# Reshaping a minibinder's interface with a DUF669 protein

The target is a DUF669 domain-containing protein from Planococcaceae.

Target sequence: MGFKINFDEENTSKGFELVEEGKYEATILNAKAEVFEGNPNIAFDVEIRSDVNQPHQGAKVLFNTLYLTSTVEEYKENTEKKRNSFLVACGYKGKQNLDLDEVVRNILGKSVLVYIKHKPSKKDPNQKFANVSFVAESKVNPPVPQGPPIVVGDDDLPF

Starting binder sequence: SEKLIEELTIELIEILNEYLSPENVIKFMPEFMEIIEKLVARGMTKEEILFVLREQVLKVENRLN

Backbone model:
Amino acid sequence: MGFKINFDEENTSKGFELVEEGKYEATILNAKAEVFEGNPNIAFDVEIRSDVNQPHQGAKVLFNTLYLTSTVEEYKENTEKKRNSFLVACGYKGKQNLDLDEVVRNILGKSVLVYIKHKPSKKDPNQKFANVSFVAESKVNPPVPQGPPIVVGDDDLPF
Amino acid sequence: SEKLIEELTIELIEILNEYLSPENVIKFMPEFMEIIEKLVARGMTKEEILFVLREQVLKVENRLN
């Protein structure tokens, strides 16, 4: 009867957990331009900031999509408004033409407020994933540097 | 880590077949193999990589519908 549990709080799958629905201060870890079924988008990952008092610190919400426009006319205006709101959250201002390759590099490491929603699988409704449904301006001052800058680059991305 | 990639590929195929049509499994397989290779190269554990793969499969399923 003498089995002992070798418990180690630090030896866990921290950072790869289902983030509960809500709003979180987050950092953009990775972004790239892509096209999915003819729709141009920015694919991006975020990490829930550990320097803000909130649940799920360090957790990642991966494989989010920001559509740049829509091939469906009904959705085009709202899609482009959501895109512009995302860019404002990343510090863009005014009316300007933006180079997409520069945008995806410039938004790396930006602090934003992410809205997390769950979406169920259609094939198995008991399976769900966390998705960034909207990105707004951070409500917290930029993180205070505590050491070497965090480097966010393609080679360091989880995907 | 050739063995790890092989094990992950087997698990990926099971996950893909669970959620996607056979046509879409074939269509998206190269993207998922690229993810495996990158994450193994970063030294992630099998369990962490499987979490990432499952999340991606679910998001692909959602985008297709």

All structures and outcomes described here were predicted by a model rather than measured, and real binding may differ.

## The target's Phe16 loop and Phe129 strand

The first trial made the change F51M in the binder's third helix. Per the model, it probably impaired recognition of the target. Binder Phe51 had rested against Phe16 and Glu17 in a target loop, whereas the methionine variant could not be placed reliably. A flexible chain may be a poor substitute for a flat ring beside another aromatic residue. The starting design remained the reference, meaning the best design so far, on which each trial was built and against which it was judged.

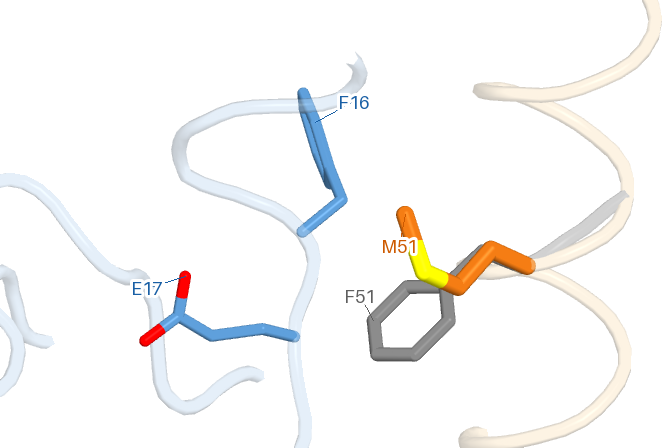
F51M is laid onto the reference pose near target Phe16 and Glu17, with the old side chain gray, the new one orange and target residues blue. The close-ups each come from a single predicted structure, whose polar contacts are dashed; the text follows the consensus of the predictions, so the two can differ.

Binding after E55R+L64K, both in the third helix, was predicted to be weaker. Binder Glu55 had only grazed target Phe129 and Ala130, and binder Leu64 had no consistent partner. The variant's position on the target was uncertain, so the contacts did not explain the loss. Neither change was kept.

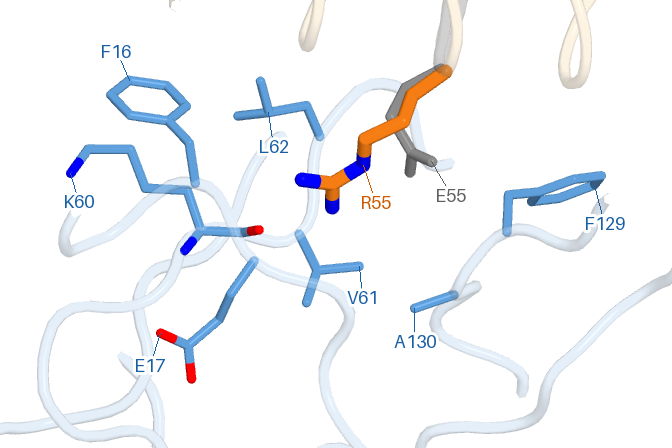
E55R is laid onto the reference pose among target residues including Leu62, Phe129 and Ala130.

## The target's tail and nearby aromatic residues

The predicted effect of L39M+R63M on binding was roughly neutral. In the binder's second helix, Leu39 had touched Pro158 and Phe159 of the target's tail. In its third, Arg63 had formed a salt bridge with target Glu34 and leaned on target Phe36. Methionine cannot form that bridge, but the model gave no dependable arrangement to show why the pair cost so little. The reference stood.

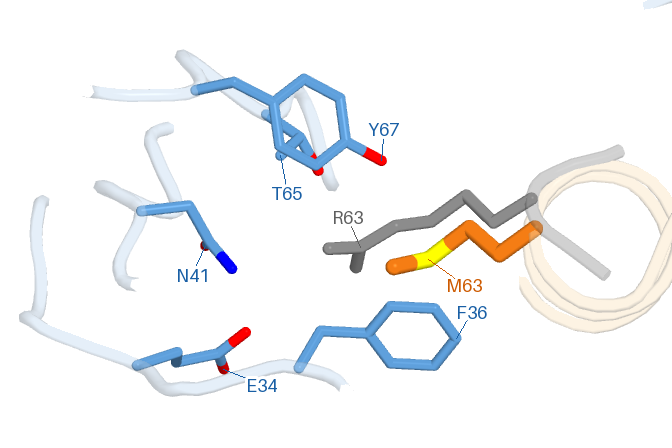
R63M is shown with target residues including Glu34, Phe36 and Tyr67.

With L39M+R42K in the second helix, recognition of the target was expected to continue largely unaltered. Binder Met39 lost leucine's hold on the end of the tail. Binder Arg42 had lain against target Leu157, while the lysine hydrogen-bonded to the backbone of target Asp155 and touched Asp156. Losses and gains may have balanced, and the pair was not adopted.

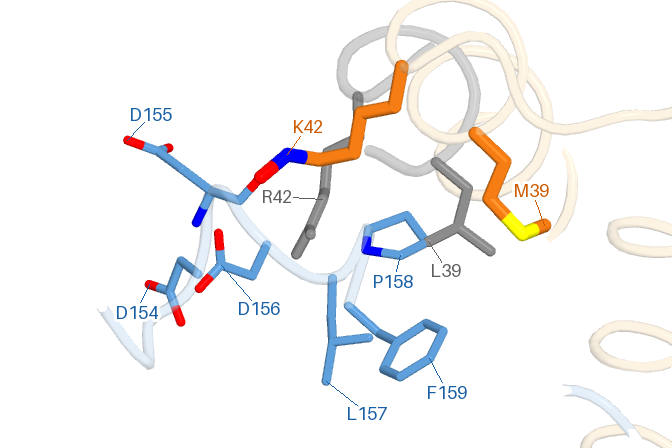
L39M+R42K is shown along the target's tail, from Asp154 to Phe159.

According to the model, E48Y+F51Y probably impaired recognition. Both original residues, in the binder's third helix, had met target Phe16, and the variant had no trustworthy placement. Tyrosine adds bulk at position 48 and a hydroxyl at position 51, either of which could have disturbed the fit. Both changes were dropped.

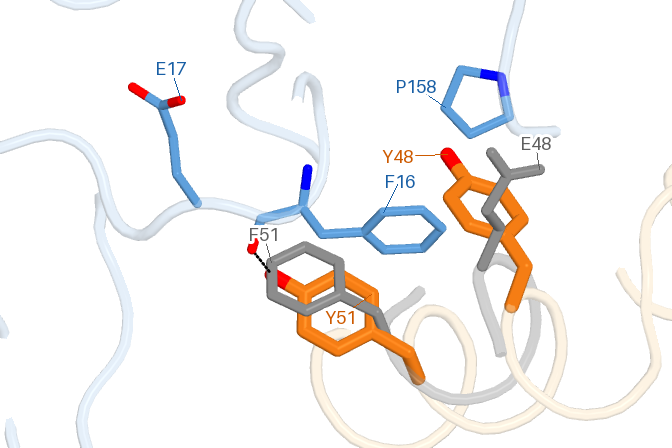
E48Y+F51Y is shown with target Phe16, Glu17 and Pro158.

## The third helix across target Phe63 and Phe129

Binding after Q56K was predicted to be stronger. Binder Gln56 had rested on Phe63 in a target loop, and lysine did the same. Its longer run of methylene groups and its positive charge can both suit an aromatic ring, although the unchanged partner left the cause unsettled. Q56K entered the reference.

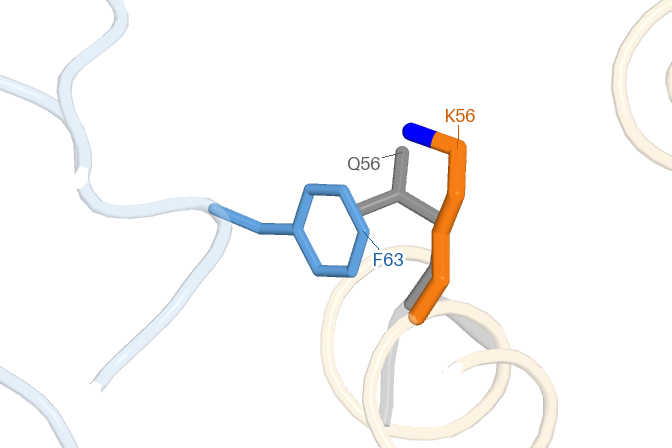
Q56K is shown beside target Phe63.

The computed effect of E55Q on binding was favorable. Binder Glu55 had merely brushed target Phe63, Phe129 and Ala130. Glutamine settled against Phe129 and hydrogen-bonded to the Ala130 backbone, while binder Leu58 gained contact with target Lys128. An amide is about the size of a carboxylate, but it can donate hydrogen bonds and is easier to bury, which plausibly explained the gain. E55Q was carried forward.

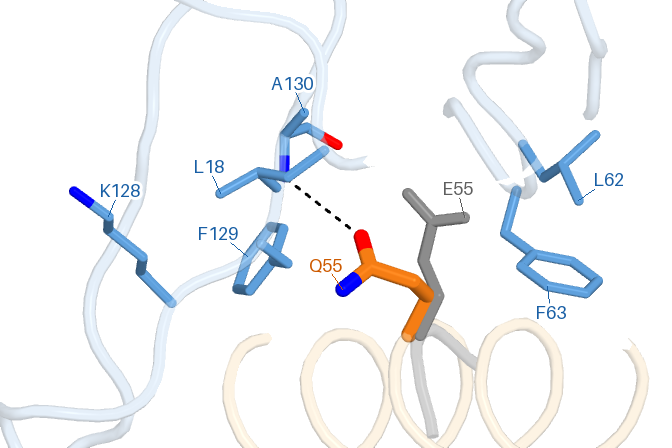
E55Q is shown among target residues including Phe63, Lys128, Phe129 and Ala130.

With Q55R, recognition was expected to deteriorate sharply. The change removed the binder glutamine that had engaged target Phe129 and Ala130, and the model could no longer seat the binder with confidence. Avoiding a negative charge here was evidently not enough: arginine may have been too long, or its own charge unwelcome. Gln55 stayed in the reference.

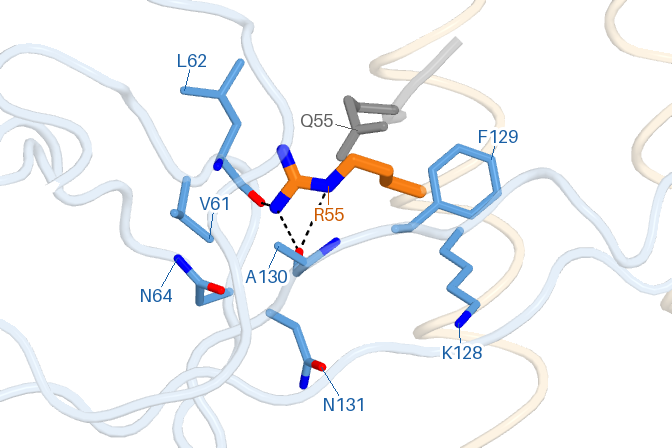
Q55R is shown with target residues including Leu62, Asn64, Phe129 and Ala130.

## The target's Ser121 loop

Per the model, Y19T+E61D probably impaired recognition. Tyr19, in the binder's first helix, had leaned on target Ser121. Glu61, in its third, had hydrogen-bonded to that serine and to the backbone of target Lys122 and Lys123. In the variant, the backbone of binder Thr19 bonded to target Lys123, but binder Asp61 found no lasting partner, perhaps because aspartate is a carbon shorter.

Elsewhere, binder Gln55 lost its bond to target Ala130, and binder Glu18 no longer sat close to the like charge of target Asp124. Neither change could be blamed alone, and both were discarded.

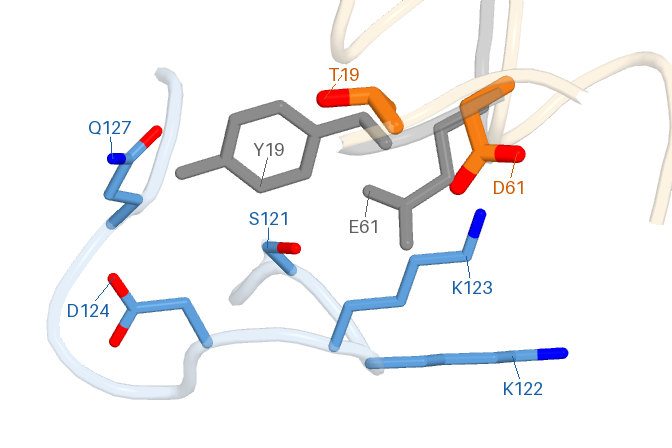
Y19T+E61D is shown with target Ser121, Lys122, Lys123, Asp124 and Gln127.

Predicted binding after N65E was about the same. The binder's last residue only skimmed target Lys122, whether it was asparagine or glutamate. An opposite charge probably offers little at a mobile chain end where no salt bridge forms. The reference kept Asn65.

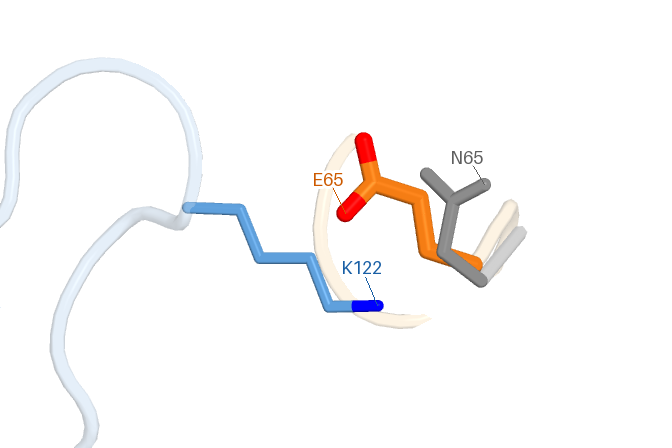
N65E is shown near target Lys122.

## Nonpolar contacts along the third helix

The modelled effect of E48A+F51Y on binding was strongly detrimental. Binder Glu48 had touched target Phe16, and binder Phe51 had spanned target Phe16, Glu17 and Leu18. No reliable complex emerged for the variant, which was set aside. Every trial replacing Phe51 had now fared worse, suggesting a preference for a plain phenyl ring, although tyrosine was never tested without a change at position 48.

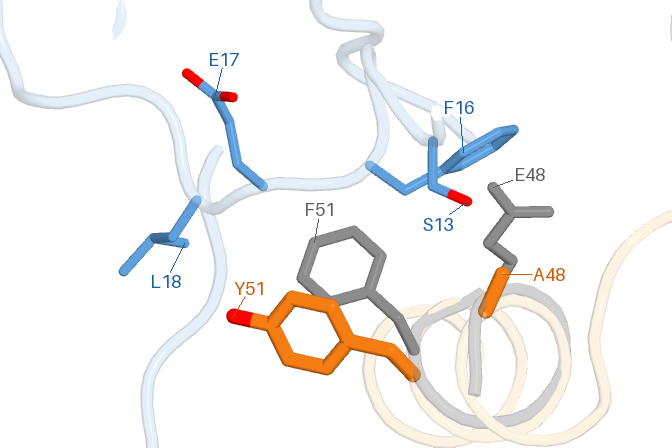
E48A+F51Y is laid onto the reference pose near target Ser13, Phe16, Glu17 and Leu18.

With L58N, recognition was expected to deteriorate greatly. Binder Leu58 had covered target Gln127, Lys128 and Phe129, but asparagine reached only Phe129. Binder Gln55 lost its hydrogen bond to target Ala130, and binder Lys59 lost those to target Leu62 and Asn64. New contacts, from binder Tyr19 to target Lys123 and from binder Gln55 to target Phe63, did not compensate. Leucine's nonpolar bulk probably held the helix where its neighbors could bond, and it was retained.

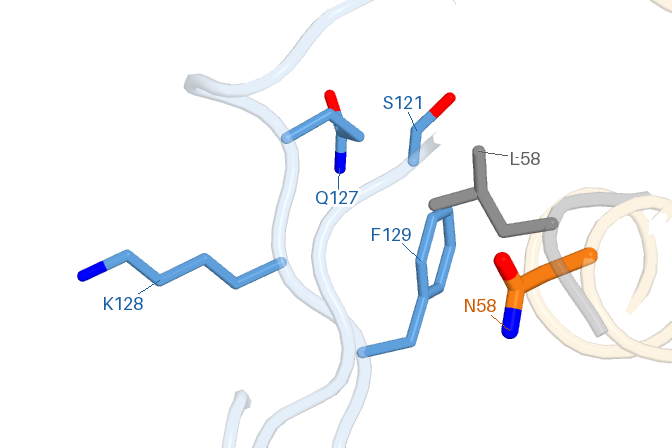
L58N is shown with target Ser121, Gln127, Lys128 and Phe129.

## Charged residues at the edges

Per the model, E18K+N62D probably enhanced recognition. In the first helix, binder Glu18 had sat near target Asp124, one negative charge beside another; lysine instead lay against that aspartate and formed a salt bridge. In the third helix, binder Asp62 preserved asparagine's contact with target Phe129 and added a salt bridge to target Lys119. Both changes matched a local charge, so either or both could have helped. They joined the reference together.

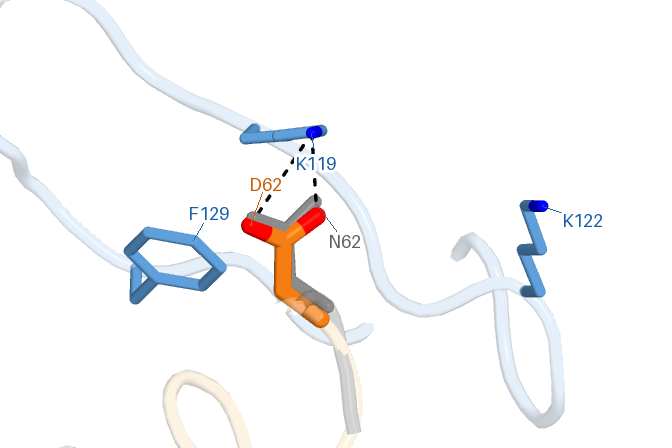
N62D is shown with target Lys119, Lys122 and Phe129.

Binding after M44E+E48D was computed to be stronger. Binder position 44, in the loop before the third helix, and position 48, within that helix, both touched target Phe16 before and after. The differences appeared elsewhere. Binder Ile35 reached target Phe63, binder Gln55 hydrogen-bonded to the backbone of target Lys128, and binder Arg63 bonded to target Tyr67, while binder Glu61 lost its bond to the backbone of target Lys122. A small shift in the binder's seating may have been responsible, but the local contacts did not explain it. Both changes were kept.

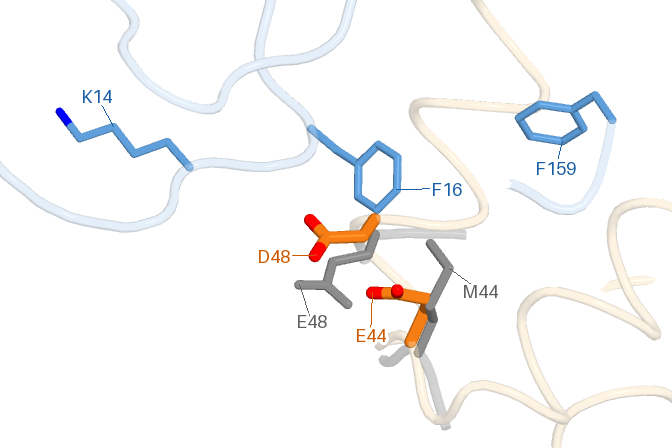
M44E+E48D is shown with target Lys14, Phe16 and Phe159.

## The binder's second helix and its flanks

The predicted effect of I35F on binding was severely detrimental. In the second helix, binder Ile35 had touched both Phe63 and Phe159 of the target, whereas phenylalanine met only Phe63. Binder Lys38 also lost contact with target Pro158, and binder Arg63 lost its bond to target Tyr67. The larger, rigid ring may have displaced the target's tail, a reminder that aromatic surroundings do not always have room for another ring. The reference kept Ile35.

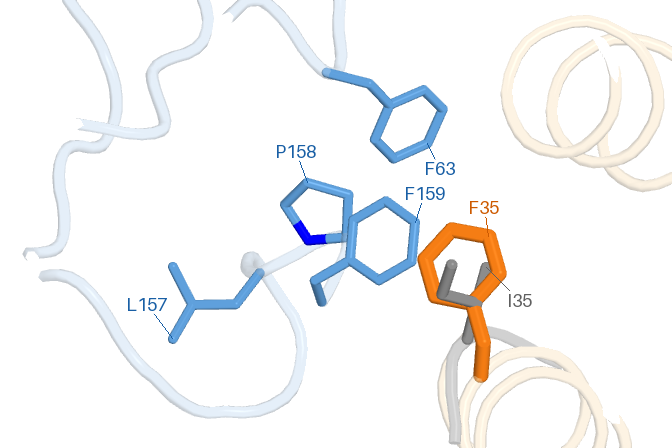
I35F is shown with target Phe63, Leu157, Pro158 and Phe159.

With Y19H+L20I, where the first helix runs into a loop, recognition was expected to stay much as it was. Binder His19 replaced tyrosine's packing against target Ser121 with a hydrogen bond, and binder Glu61 regained its bond to the backbone of target Lys122. Neither side chain at binder position 20 engaged the target steadily. This looked like an even exchange, and the reference was unchanged.

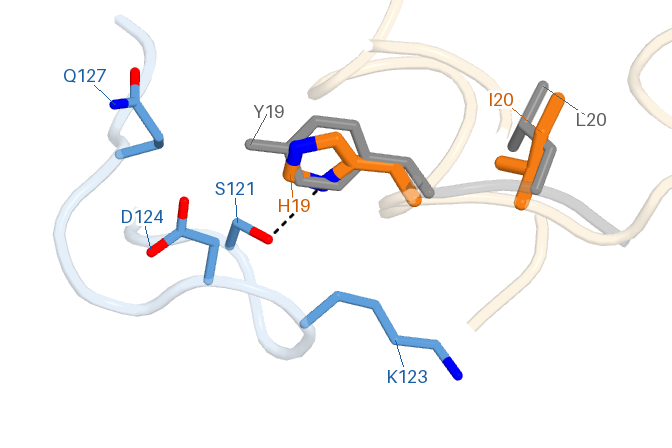
Y19H+L20I is shown with target Ser121, Lys123, Asp124 and Gln127.

The model indicated that E44G probably impaired recognition. Binder Glu44 had rested on target Phe16, but glycine, lacking a side chain, only grazed target Phe159. Contacts with the tail also shifted: binder Ile35 traded target Phe159 for Leu157, binder Lys38 traded target Pro158 for a salt bridge to Asp155, and binder Val52 lost target Phe159. Reduced packing and a looser loop could each have contributed. The change was not kept.

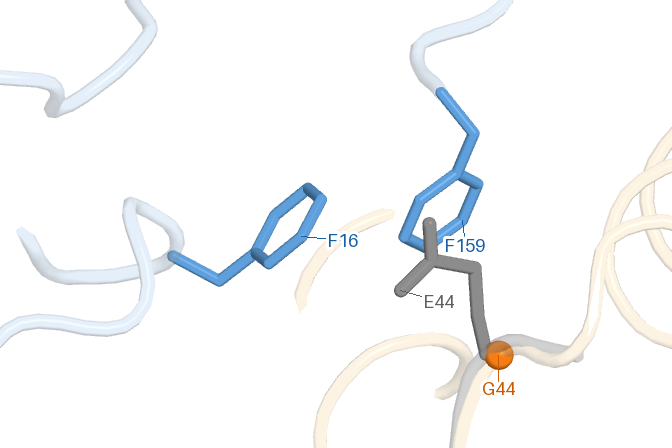
E44G is shown with target Phe16 and Phe159.

## The interface as a whole

The best design carried E18K+M44E+E48D+E55Q+Q56K+N62D. It was predicted to bind far better than the starting design, and its interface was modelled with confidence.

Final binder sequence: SEKLIEELTIELIEILNKYLSPENVIKFMPEFMEIIEKLVARGETKEDILFVLRQKVLKVEDRLN

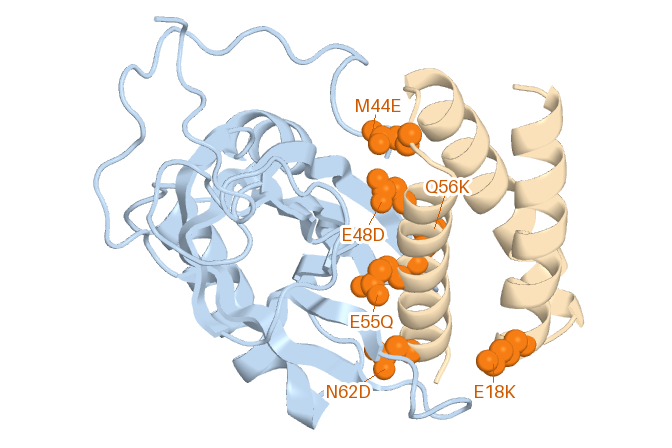
The final complex is shown with the target pale blue, the binder pale orange and the side chains that differ from the start as orange spheres.

The predictions favored an interface carried mainly by the binder's third helix. Its nonpolar anchors were Phe51 against the target's Phe16 loop and Leu58 against target Gln127 to Phe129. Between them, a neutral amide at binder position 55 bonded to the target's backbone, and lysine at position 56 suited target Phe63. Binder Val52 and Lys59 also made broad contacts, though neither was varied.

Around this core, the predictions favored matched charges, with binder Lys18 facing target Asp124 and binder Asp62 facing target Lys119. These were tested only as a pair, as were the favored acidic residues at binder positions 44 and 48. Isoleucine suited binder position 35, and glutamate's reach at position 61 appeared useful.

The predictions argued against replacing binder Phe51, and against a charge at binder position 55, a small polar residue at 58, a bulky ring at 35 or glycine at 44.